# Tuning an antibody against ScpB

The antibody covered a patch of ScpB where helices bearing aliphatic and aromatic side chains meet a loop of mixed hydrophobic and acidic residues. The target, from Desulfurobacteriaceae, is a subunit of the chromosome-organizing SMC-Scp complex. Structures and binding effects alike were computed, not measured.

Target sequence: MSSVKRAVEAAVFLSQEPVSEKVLSERLGFDIEEVKKSLEELLKEYSGRGIVLKKVAGGYRFFTAPDLSDTLRSFVEDRPVKLSRHLLEVLAIIAYHQPITKKDIARIRGQNPDGAIKSLLEKGLIEVAGRANTPGRPKLYRTTDAFLYHFGLNSIKELPEISLEEDLNEQS

Starting Fv: VH: QVQLQQSDAELVKPGASVKISCKASGYTFTSFAIHWAKQKPEQGLEWIGYIEPGDGSTKYNEKFKGKATLTADKSSSTAYMQLNSLTSEDSAVYFCKRRDGPHWGQGTTLTVSS VL: DIQMTQSPASLSVSVGETVTITCRASENNLLLLAWYQQKQGKSPQLLVYAAIIRLDGVPSRFSGSGSGTQYSLKINSLQSEDFGSYYCQHGMKGASTFGGGTRLEIK

Predicted complex (target, then binder):
Amino acid sequence: MSSVKRAVEAAVFLSQEPVSEKVLSERLGFDIEEVKKSLEELLKEYSGRGIVLKKVAGGYRFFTAPDLSDTLRSFVEDRPVKLSRHLLEVLAIIAYHQPITKKDIARIRGQNPDGAIKSLLEKGLIEVAGRANTPGRPKLYRTTDAFLYHFGLNSIKELPEISLEEDLNEQS
Amino acid sequence: QVQLQQSDAELVKPGASVKISCKASGYTFTSFAIHWAKQKPEQGLEWIGYIEPGDGSTKYNEKFKGKATLTADKSSSTAYMQLNSLTSEDSAVYFCKRRDGPHWGQGTTLTVSS
Amino acid sequence: DIQMTQSPASLSVSVGETVTITCRASENNLLLLAWYQQKQGKSPQLLVYAAIIRLDGVPSRFSGSGSGTQYSLKINSLQSEDFGSYYCQHGMKGASTFGGGTRLEIK
Repeated sequence: MSSVKRAVEAAVFLSQEPVSEKVLSERLGFDIEEVKKSLEELLKEYSGRGIVLKKVAGGYRFFTAPDLSDTLRSFVEDRPVKLSRHLLEVLAIIAYHQPITKKDIARIRGQNPDGAIKSLLEKGLIEVAGRANTPGRPKLYRTTDAFLYHFGLNSIKELPEISLEEDLNEQS
Repeated sequence: QVQLQQSDAELVKPGASVKISCKASGYTFTSFAIHWAKQKPEQGLEWIGYIEPGDGSTKYNEKFKGKATLTADKSSSTAYMQLNSLTSEDSAVYFCKRRDGPHWGQGTTLTVSS
Repeated sequence: DIQMTQSPASLSVSVGETVTITCRASENNLLLLAWYQQKQGKSPQLLVYAAIIRLDGVPSRFSGSGSGTQYSLKINSLQSEDFGSYYCQHGMKGASTFGGGTRLEIK
């Protein structure tokens, strides 16, 4: 394993938030292409392990493997989650209506969600799930496996079964 | 439109069993859990348990283990709750519902009378 | 198992007053907390889900709030149709628990 790759691995592990290729390059003093290559290798090497590397919000972060959520729940059951009310409201909307665009979050919330989306992305609780097949191709957001772990859920199916009015269009 | 239609009121004797039905329509029956709740006159709601119609898995409130048995029939989109060894304490209105969603059955009144 | 404590058990209030009903849960998971209204002889009707999100069609005078283990339903400027019973419900890992209920009566 190269000295660059070892340092990148340690830096991502040390970080509590997603860390970008640029930040890694600048703060560690490595060539950006060597950092990118190291991250590509680490992504592959950590697949299928108890911890995995994921690209979220334009940066990289380690997470526990999603299939271990049940096994690990009791280990962290006494860890309180503290998110601001604004973050919790936006997170709840995403959790119940995912995949969802920023425009639709704003419509349901009645307020601009940009700051909350940025913070939730940085915390690894949501991710970009793709882009809508509508003009402008806006980003779609969804919750992550870290969200499930953080809220003690085995799957998204454990959330209440709330339907939007659009989801009821089959009734005609 | 999502609809949960429950069976009619029942009048039964102590010691008997009863089976209450909850017919679902307007959605994919196997995609959502069906929960059951008990409400005694002038009292609050008690959660009994749920069934996942897709695979038949259940979970019960400890208070109702042995009292209630939850089943589902995918072909008729109907959930059932059987209550055994009835006593006057089982006299109540029973509701089926999709988990914390807006859709409740209309309620089935059970009267256990000697 | 989730323990739920709902207060007050009853309130006698006038039309136009503001009411706050509280629900304390043993676990901190707002995503699974709901508020219901039940009129006499009817099934409960959902008002608020995820502790804070008002269901479409529910009047804006209803609002849910909460964090940690304490959750509230606030009814601003009560209307005559708002009298009835209110319940919180908290589900965790598939299990579900109701609060004891709050009877809201006209003064």

H: and L: mark the antibody's heavy and light chains, and unprefixed residues belong to the target. Numbering is sequential along each chain. Each round applied swaps to the baseline, the best design so far.

At the start, L:Leu31 in CDR-L1 lay against Ala92, Phe147, Phe151 and Leu159, and its backbone hydrogen-bonded to Tyr96. CDR-L2 covered the helix from Glu89 to Tyr96, while CDR-H3 reached Glu158 and Ser163.

Round 1. H:Asp100Ile/L:Lys93Tyr left predicted binding essentially unchanged. In CDR-H3, the aspartate had only grazed Ile162, whereas isoleucine settled against Pro160 and Ile162, both natural partners for a nonpolar side chain. In CDR-L3, tyrosine lost the lysine's contact with Arg73, and the pose shifted. Gain and loss may have cancelled, and the starting design remained the baseline.

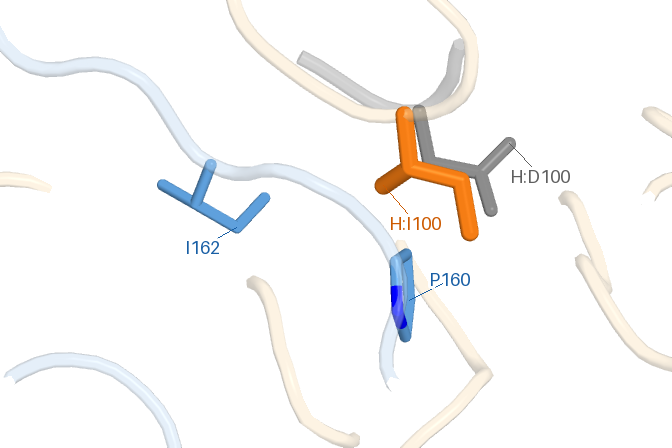
H:Asp100Ile beside Pro160 and Ile162, with the old binder laid onto the new pose, the old side chain gray, the new one orange and target residues blue. Only one of the repeated predictions is pictured each time, with dashes for its possible hydrogen bonds; the description keeps to bonds found in a majority of the models.

Round 2. With H:Phe32Met/H:Arg99Leu/L:Tyr49Lys/L:Ala50Leu, predicted binding was weaker. The variant could not be placed reliably, so only the old contacts offered clues. The framework residue L:Tyr49 had rested against Tyr96 and Ile162 and hydrogen-bonded to His97, a combination that flexible, charged lysine would struggle to reproduce. Leucine could not replace the hydrogen bond from H:Arg99 to the Glu158 backbone, and at L:50 it may have crowded Tyr96. The swaps were dropped.

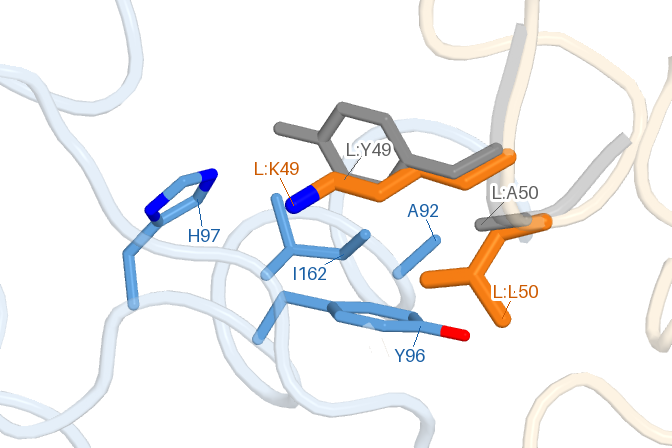
L:Tyr49Lys/L:Ala50Leu laid onto the earlier pose near Ala92, Tyr96, His97 and Ile162.

Round 3. H:Phe32Asp/L:Leu30Ile/L:Lys93Asn improved predicted binding and became the baseline. L:Ile30 kept the contact with Leu88, but neither H:Asp32 in CDR-H1 nor L:Asn93 had a steady partner. The pose shifted, and L:Leu32 lost its packing against Pro160. These contacts did not explain the gain. Removing a positive charge beside Arg73 may have helped, although round 1 had also done so with no net benefit.

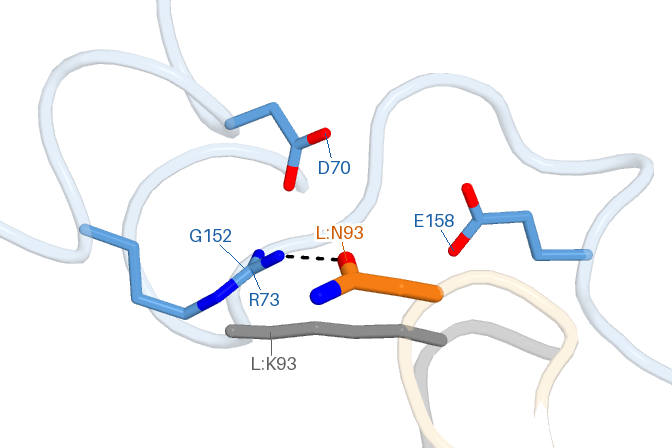
L:Lys93Asn with Asp70, Arg73, Gly152 and Glu158.

Round 4. Predicted binding fell sharply with L:Leu32Tyr/L:Tyr49Val/L:Leu55Tyr, and no dependable pose emerged. L:Leu32 had lightly brushed Leu153, Glu158 and Leu159, and L:Leu55 had skimmed Ile162. Tyrosines may have been too bulky for these places, while valine at L:49 offered neither a ring for Tyr96 nor a hydroxyl for His97. The baseline stood.

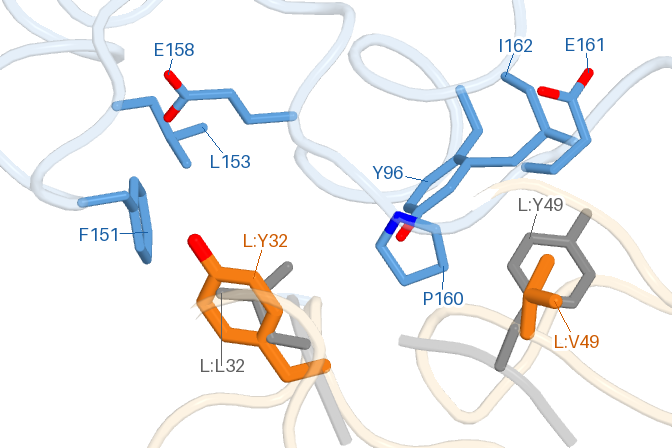
L:Tyr49Val/L:Leu32Tyr among Tyr96, Leu153, Glu158, Pro160 and Ile162.

Round 5. L:Asn28Lys/L:Asn29Leu/L:Tyr49Asn gave much weaker predicted binding and was discarded. Its placement was uncertain. L:Asn28 had no steady contact to lose, but L:Asn29 had hydrogen-bonded to the Phe151 backbone, which a leucine side chain cannot do. Asparagine at L:49 remained polar but probably lacked the tyrosine's reach and broad packing surface.

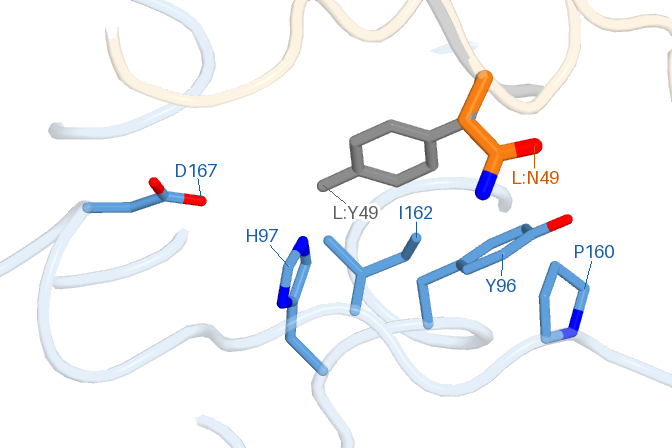
L:Tyr49Asn laid onto the earlier pose near Tyr96, His97 and Ile162.

Round 6. H:Asp100Thr/L:Ile52Ala/L:Ile53Ala/L:Asp56Asn greatly reduced predicted binding, leaving no trustworthy pose. In CDR-L2, L:Ile52 had leaned on Glu89 and L:Ile53 on Ala92 and Ile93. Trimming both to methyl groups plausibly left this helix poorly covered. H:Asp100 had also touched Pro160, so the loss could not be assigned to one swap. None was kept.

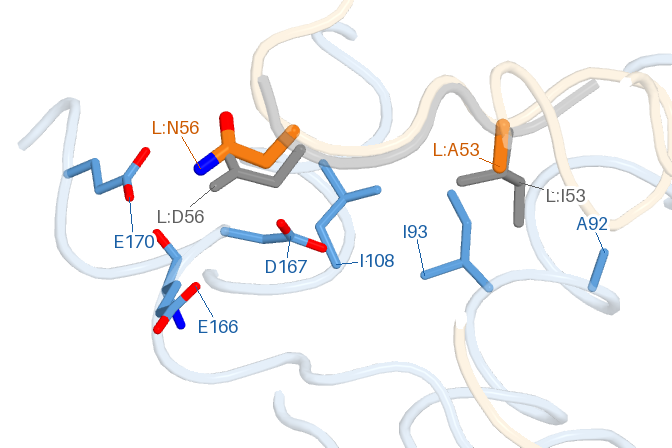
L:Asp56Asn/L:Ile53Ala laid onto the earlier pose, with Ala92, Ile93, Ile108 and Asp167.

Round 7. After L:Ala50Lys/L:Asp56Leu, predicted binding was far weaker and the arrangement of the complex unresolved. L:Asp56 had no steady partner, whereas the methyl group of L:Ala50 had sat directly against Tyr96. Together with the leucine in round 2, this suggested little room for a long side chain at L:50. The baseline was retained.

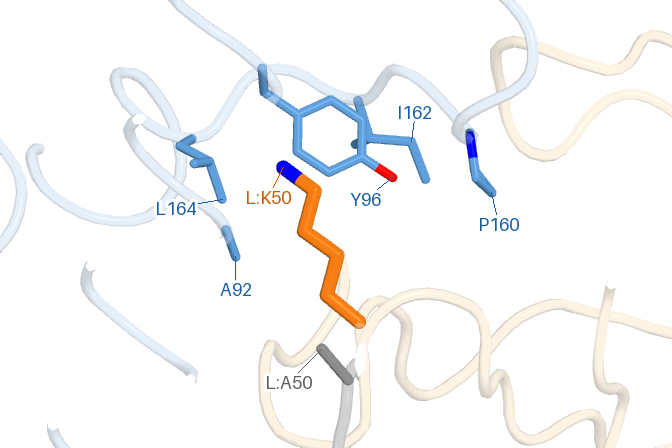
L:Ala50Lys with Ala92, Tyr96, Pro160 and Ile162.

Round 8. H:Thr28Asn/L:Ile52Leu made predicted binding stronger, and both swaps were carried forward. H:28 had no steady contact before or after. L:Leu52 kept the Glu89 contact and also reached Leu88, perhaps because leucine branches farther from the backbone than isoleucine. Elsewhere, L:Glu27 gained a salt bridge with Lys54. The extra hydrophobic contact was a plausible cause, though it was not tested alone.

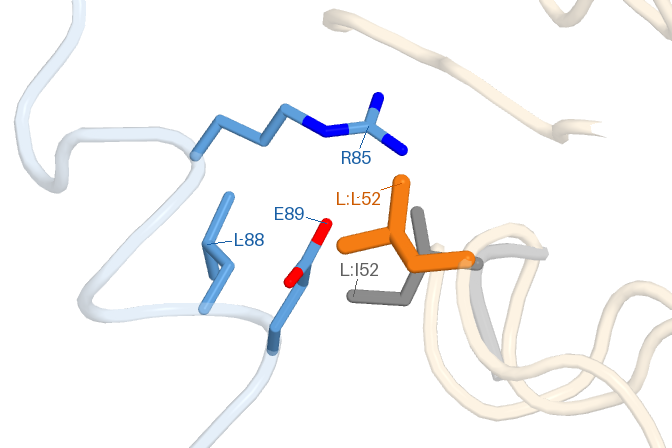
L:Ile52Leu near Arg85, Leu88 and Glu89, with the old binder laid onto the new pose.

Round 9. A large reduction in predicted binding followed H:Arg98His/L:Leu32Trp/L:Tyr49Trp, which yielded no credible pose and was set aside. H:Arg98 had formed a salt bridge with Glu161 that the shorter, mostly neutral histidine was unlikely to preserve. Tryptophan may have overfilled the space at L:32. At L:49 it kept an aromatic ring but changed its shape and removed the hydroxyl.

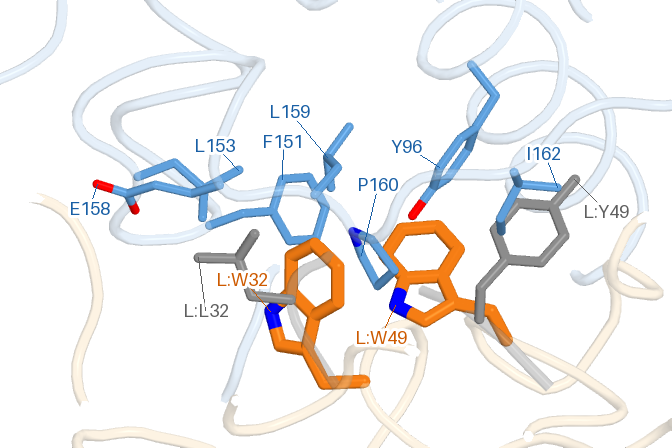
L:Tyr49Trp/L:Leu32Trp with Tyr96, Leu153, Leu159, Pro160 and Ile162.

Round 10. L:Leu31Ile/L:Tyr49Pro left predicted binding much weaker, with no convincing placement. Although isoleucine is as hydrophobic as leucine, its shape may have fitted poorly among Ala92, Phe147, Phe151 and Leu159. Proline removed the tyrosine's ring and hydroxyl and constrained the backbone, which could have caused the loss by itself. Both swaps were rejected.

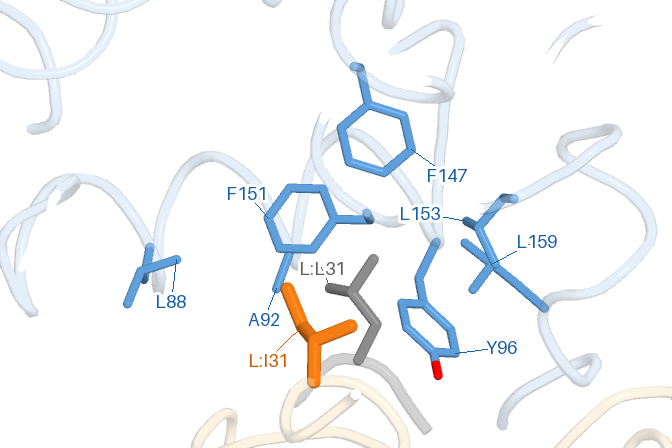
L:Leu31Ile laid onto the earlier pose among Ala92, Tyr96, Phe147, Phe151 and Leu159.

Round 11. Predicted binding improved with H:Pro102Val/L:Leu55Ile, giving a new baseline. In CDR-H3, the proline had skimmed Ser163, and valine skimmed Ile162 instead. L:55 only grazed Ile162 before and after, while H:Asp100 lost its packing against Pro160. Such faint contacts offered no clear explanation.

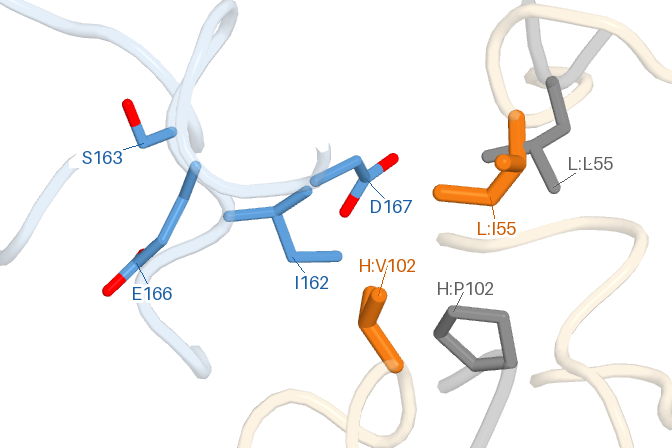
L:Leu55Ile/H:Pro102Val beside Ile162 and Ser163.

Round 12. H:Asp55Glu/H:Asp100Gly/L:Gly91Ser/L:Gly94Phe produced stronger predicted binding and was adopted. In CDR-L3, L:Gly94 had lacked a steady contact, but phenylalanine lay against Lys157 and Glu158, whose hydrocarbon stems can support a ring. H:Gly100 stayed in faint contact with Pro160, Glu161 and Ile162 while shedding a negative charge. Either swap may have helped, even as H:Asp32 came close to the like-charged Glu161. H:55 and L:91 remained without steady partners.

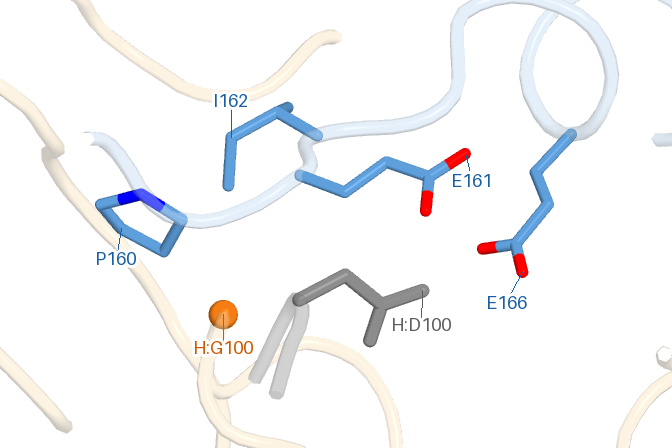
H:Asp100Gly alongside Pro160, Glu161, Ile162 and Glu166.

Round 13. H:Val102Ile/L:Leu32Val reduced predicted binding. H:Ile102 made firmer contact with Ile162, and L:Met92 gained one with Leu153. However, L:Leu32 had rested against Leu159, and the shorter valine only brushed it, along with Tyr96 and Pro160. That loss may have outweighed the gains, and the baseline was kept.

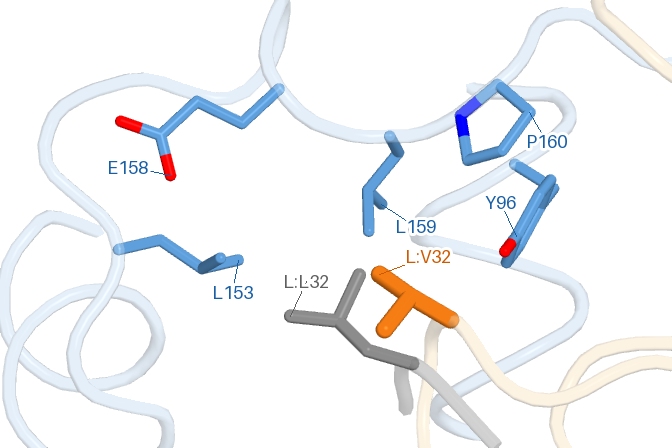
L:Leu32Val with Tyr96, Leu153, Leu159 and Pro160.

Round 14. With L:Leu32Asn/L:Phe94Leu/L:Ser96Leu, predicted binding was far weaker. Asparagine resembles leucine in outline but is polar, and it merely grazed Leu159 and its neighbors. L:Leu94 held Glu158 but lost Lys157, and L:96 had no steady contact in either form. A new salt bridge from H:Arg99 to Glu161 apparently could not offset the poorer packing. The variant was dropped.

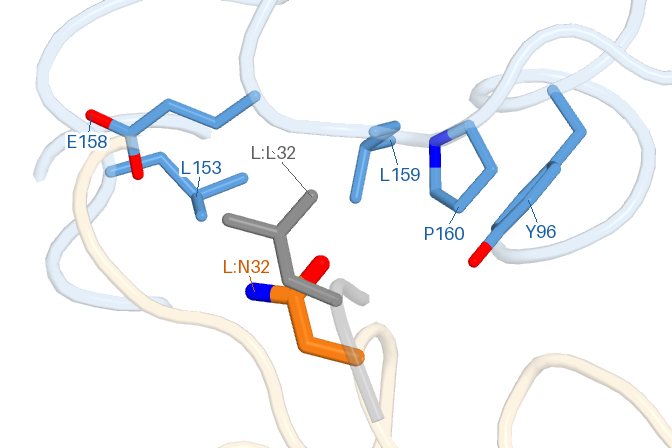
L:Leu32Asn with Tyr96, Leu153, Glu158 and Leu159.

Round 15. L:Asn28Glu/L:Leu52Met/L:Ile53Arg sharply reduced predicted binding, and the pose became unreliable. L:Asn28 had only skimmed Pro66 and Ser69, but L:Leu52 and L:Ile53 had together covered Leu88, Glu89, Ala92 and Ile93. Flexible methionine may have fitted less snugly, and arginine put a charge where Ala92 and Ile93 offered no partner. The baseline did not change.

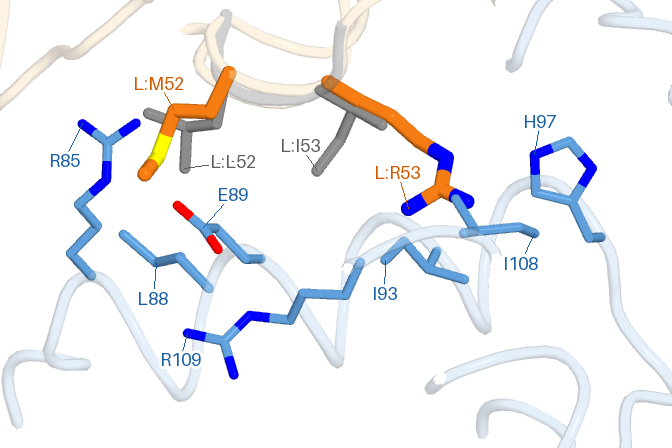
L:Ile53Arg/L:Leu52Met laid onto the earlier pose near Arg85, Leu88, Glu89 and Ile93.

The best design was that of round 12, combining the swaps from rounds 3, 8, 11 and 12. Its modelled interface was confident, and its predicted binding was far stronger than at the start.

Final Fv: VH: QVQLQQSDAELVKPGASVKISCKASGYNFTSDAIHWAKQKPEQGLEWIGYIEPGEGSTKYNEKFKGKATLTADKSSSTAYMQLNSLTSEDSAVYFCKRRGGVHWGQGTTLTVSS VL: DIQMTQSPASLSVSVGETVTITCRASENNILLLAWYQQKQGKSPQLLVYAALIRIDGVPSRFSGSGSGTQYSLKINSLQSEDFGSYYCQHSMNFASTFGGGTRLEIK

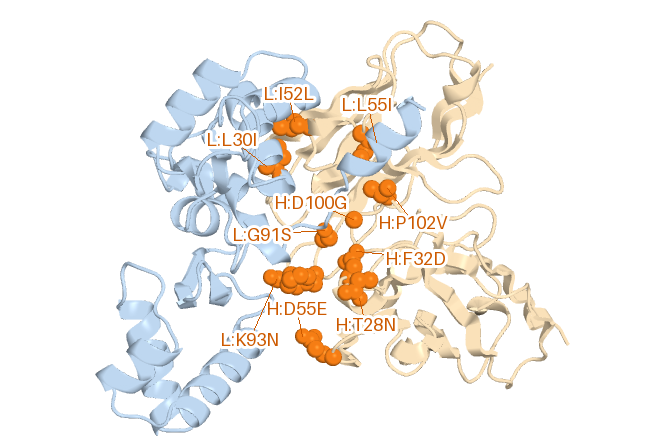
The final complex, with the target pale blue, the binder pale orange and side chains that differ from the start as orange spheres.

Because swaps always came in groups, the preference at each position remains an inference. The predictions favor a closely fitted hydrophobic light-chain surface: L:Leu31 among Ala92, Phe147, Phe151 and Leu159, L:Leu32 against Leu159, and branched aliphatic residues, L:Leu52 and L:Ile53, along the helix from Leu88 to Ile93. Tyr96 appears to want a small neighbor at L:50 and tyrosine at L:49, which also serves His97 and Ile162.

Around this core, the predictions favor L:Asn29 for the Phe151 backbone, H:Arg98 for Glu161, H:Arg99 for the Glu158 backbone, and a ring at L:94 against Lys157 and Glu158. They argue against replacing L:Tyr49, enlarging L:Ala50, making L:32 larger, smaller or polar, and trimming or charging the hydrophobic residues of CDR-L2.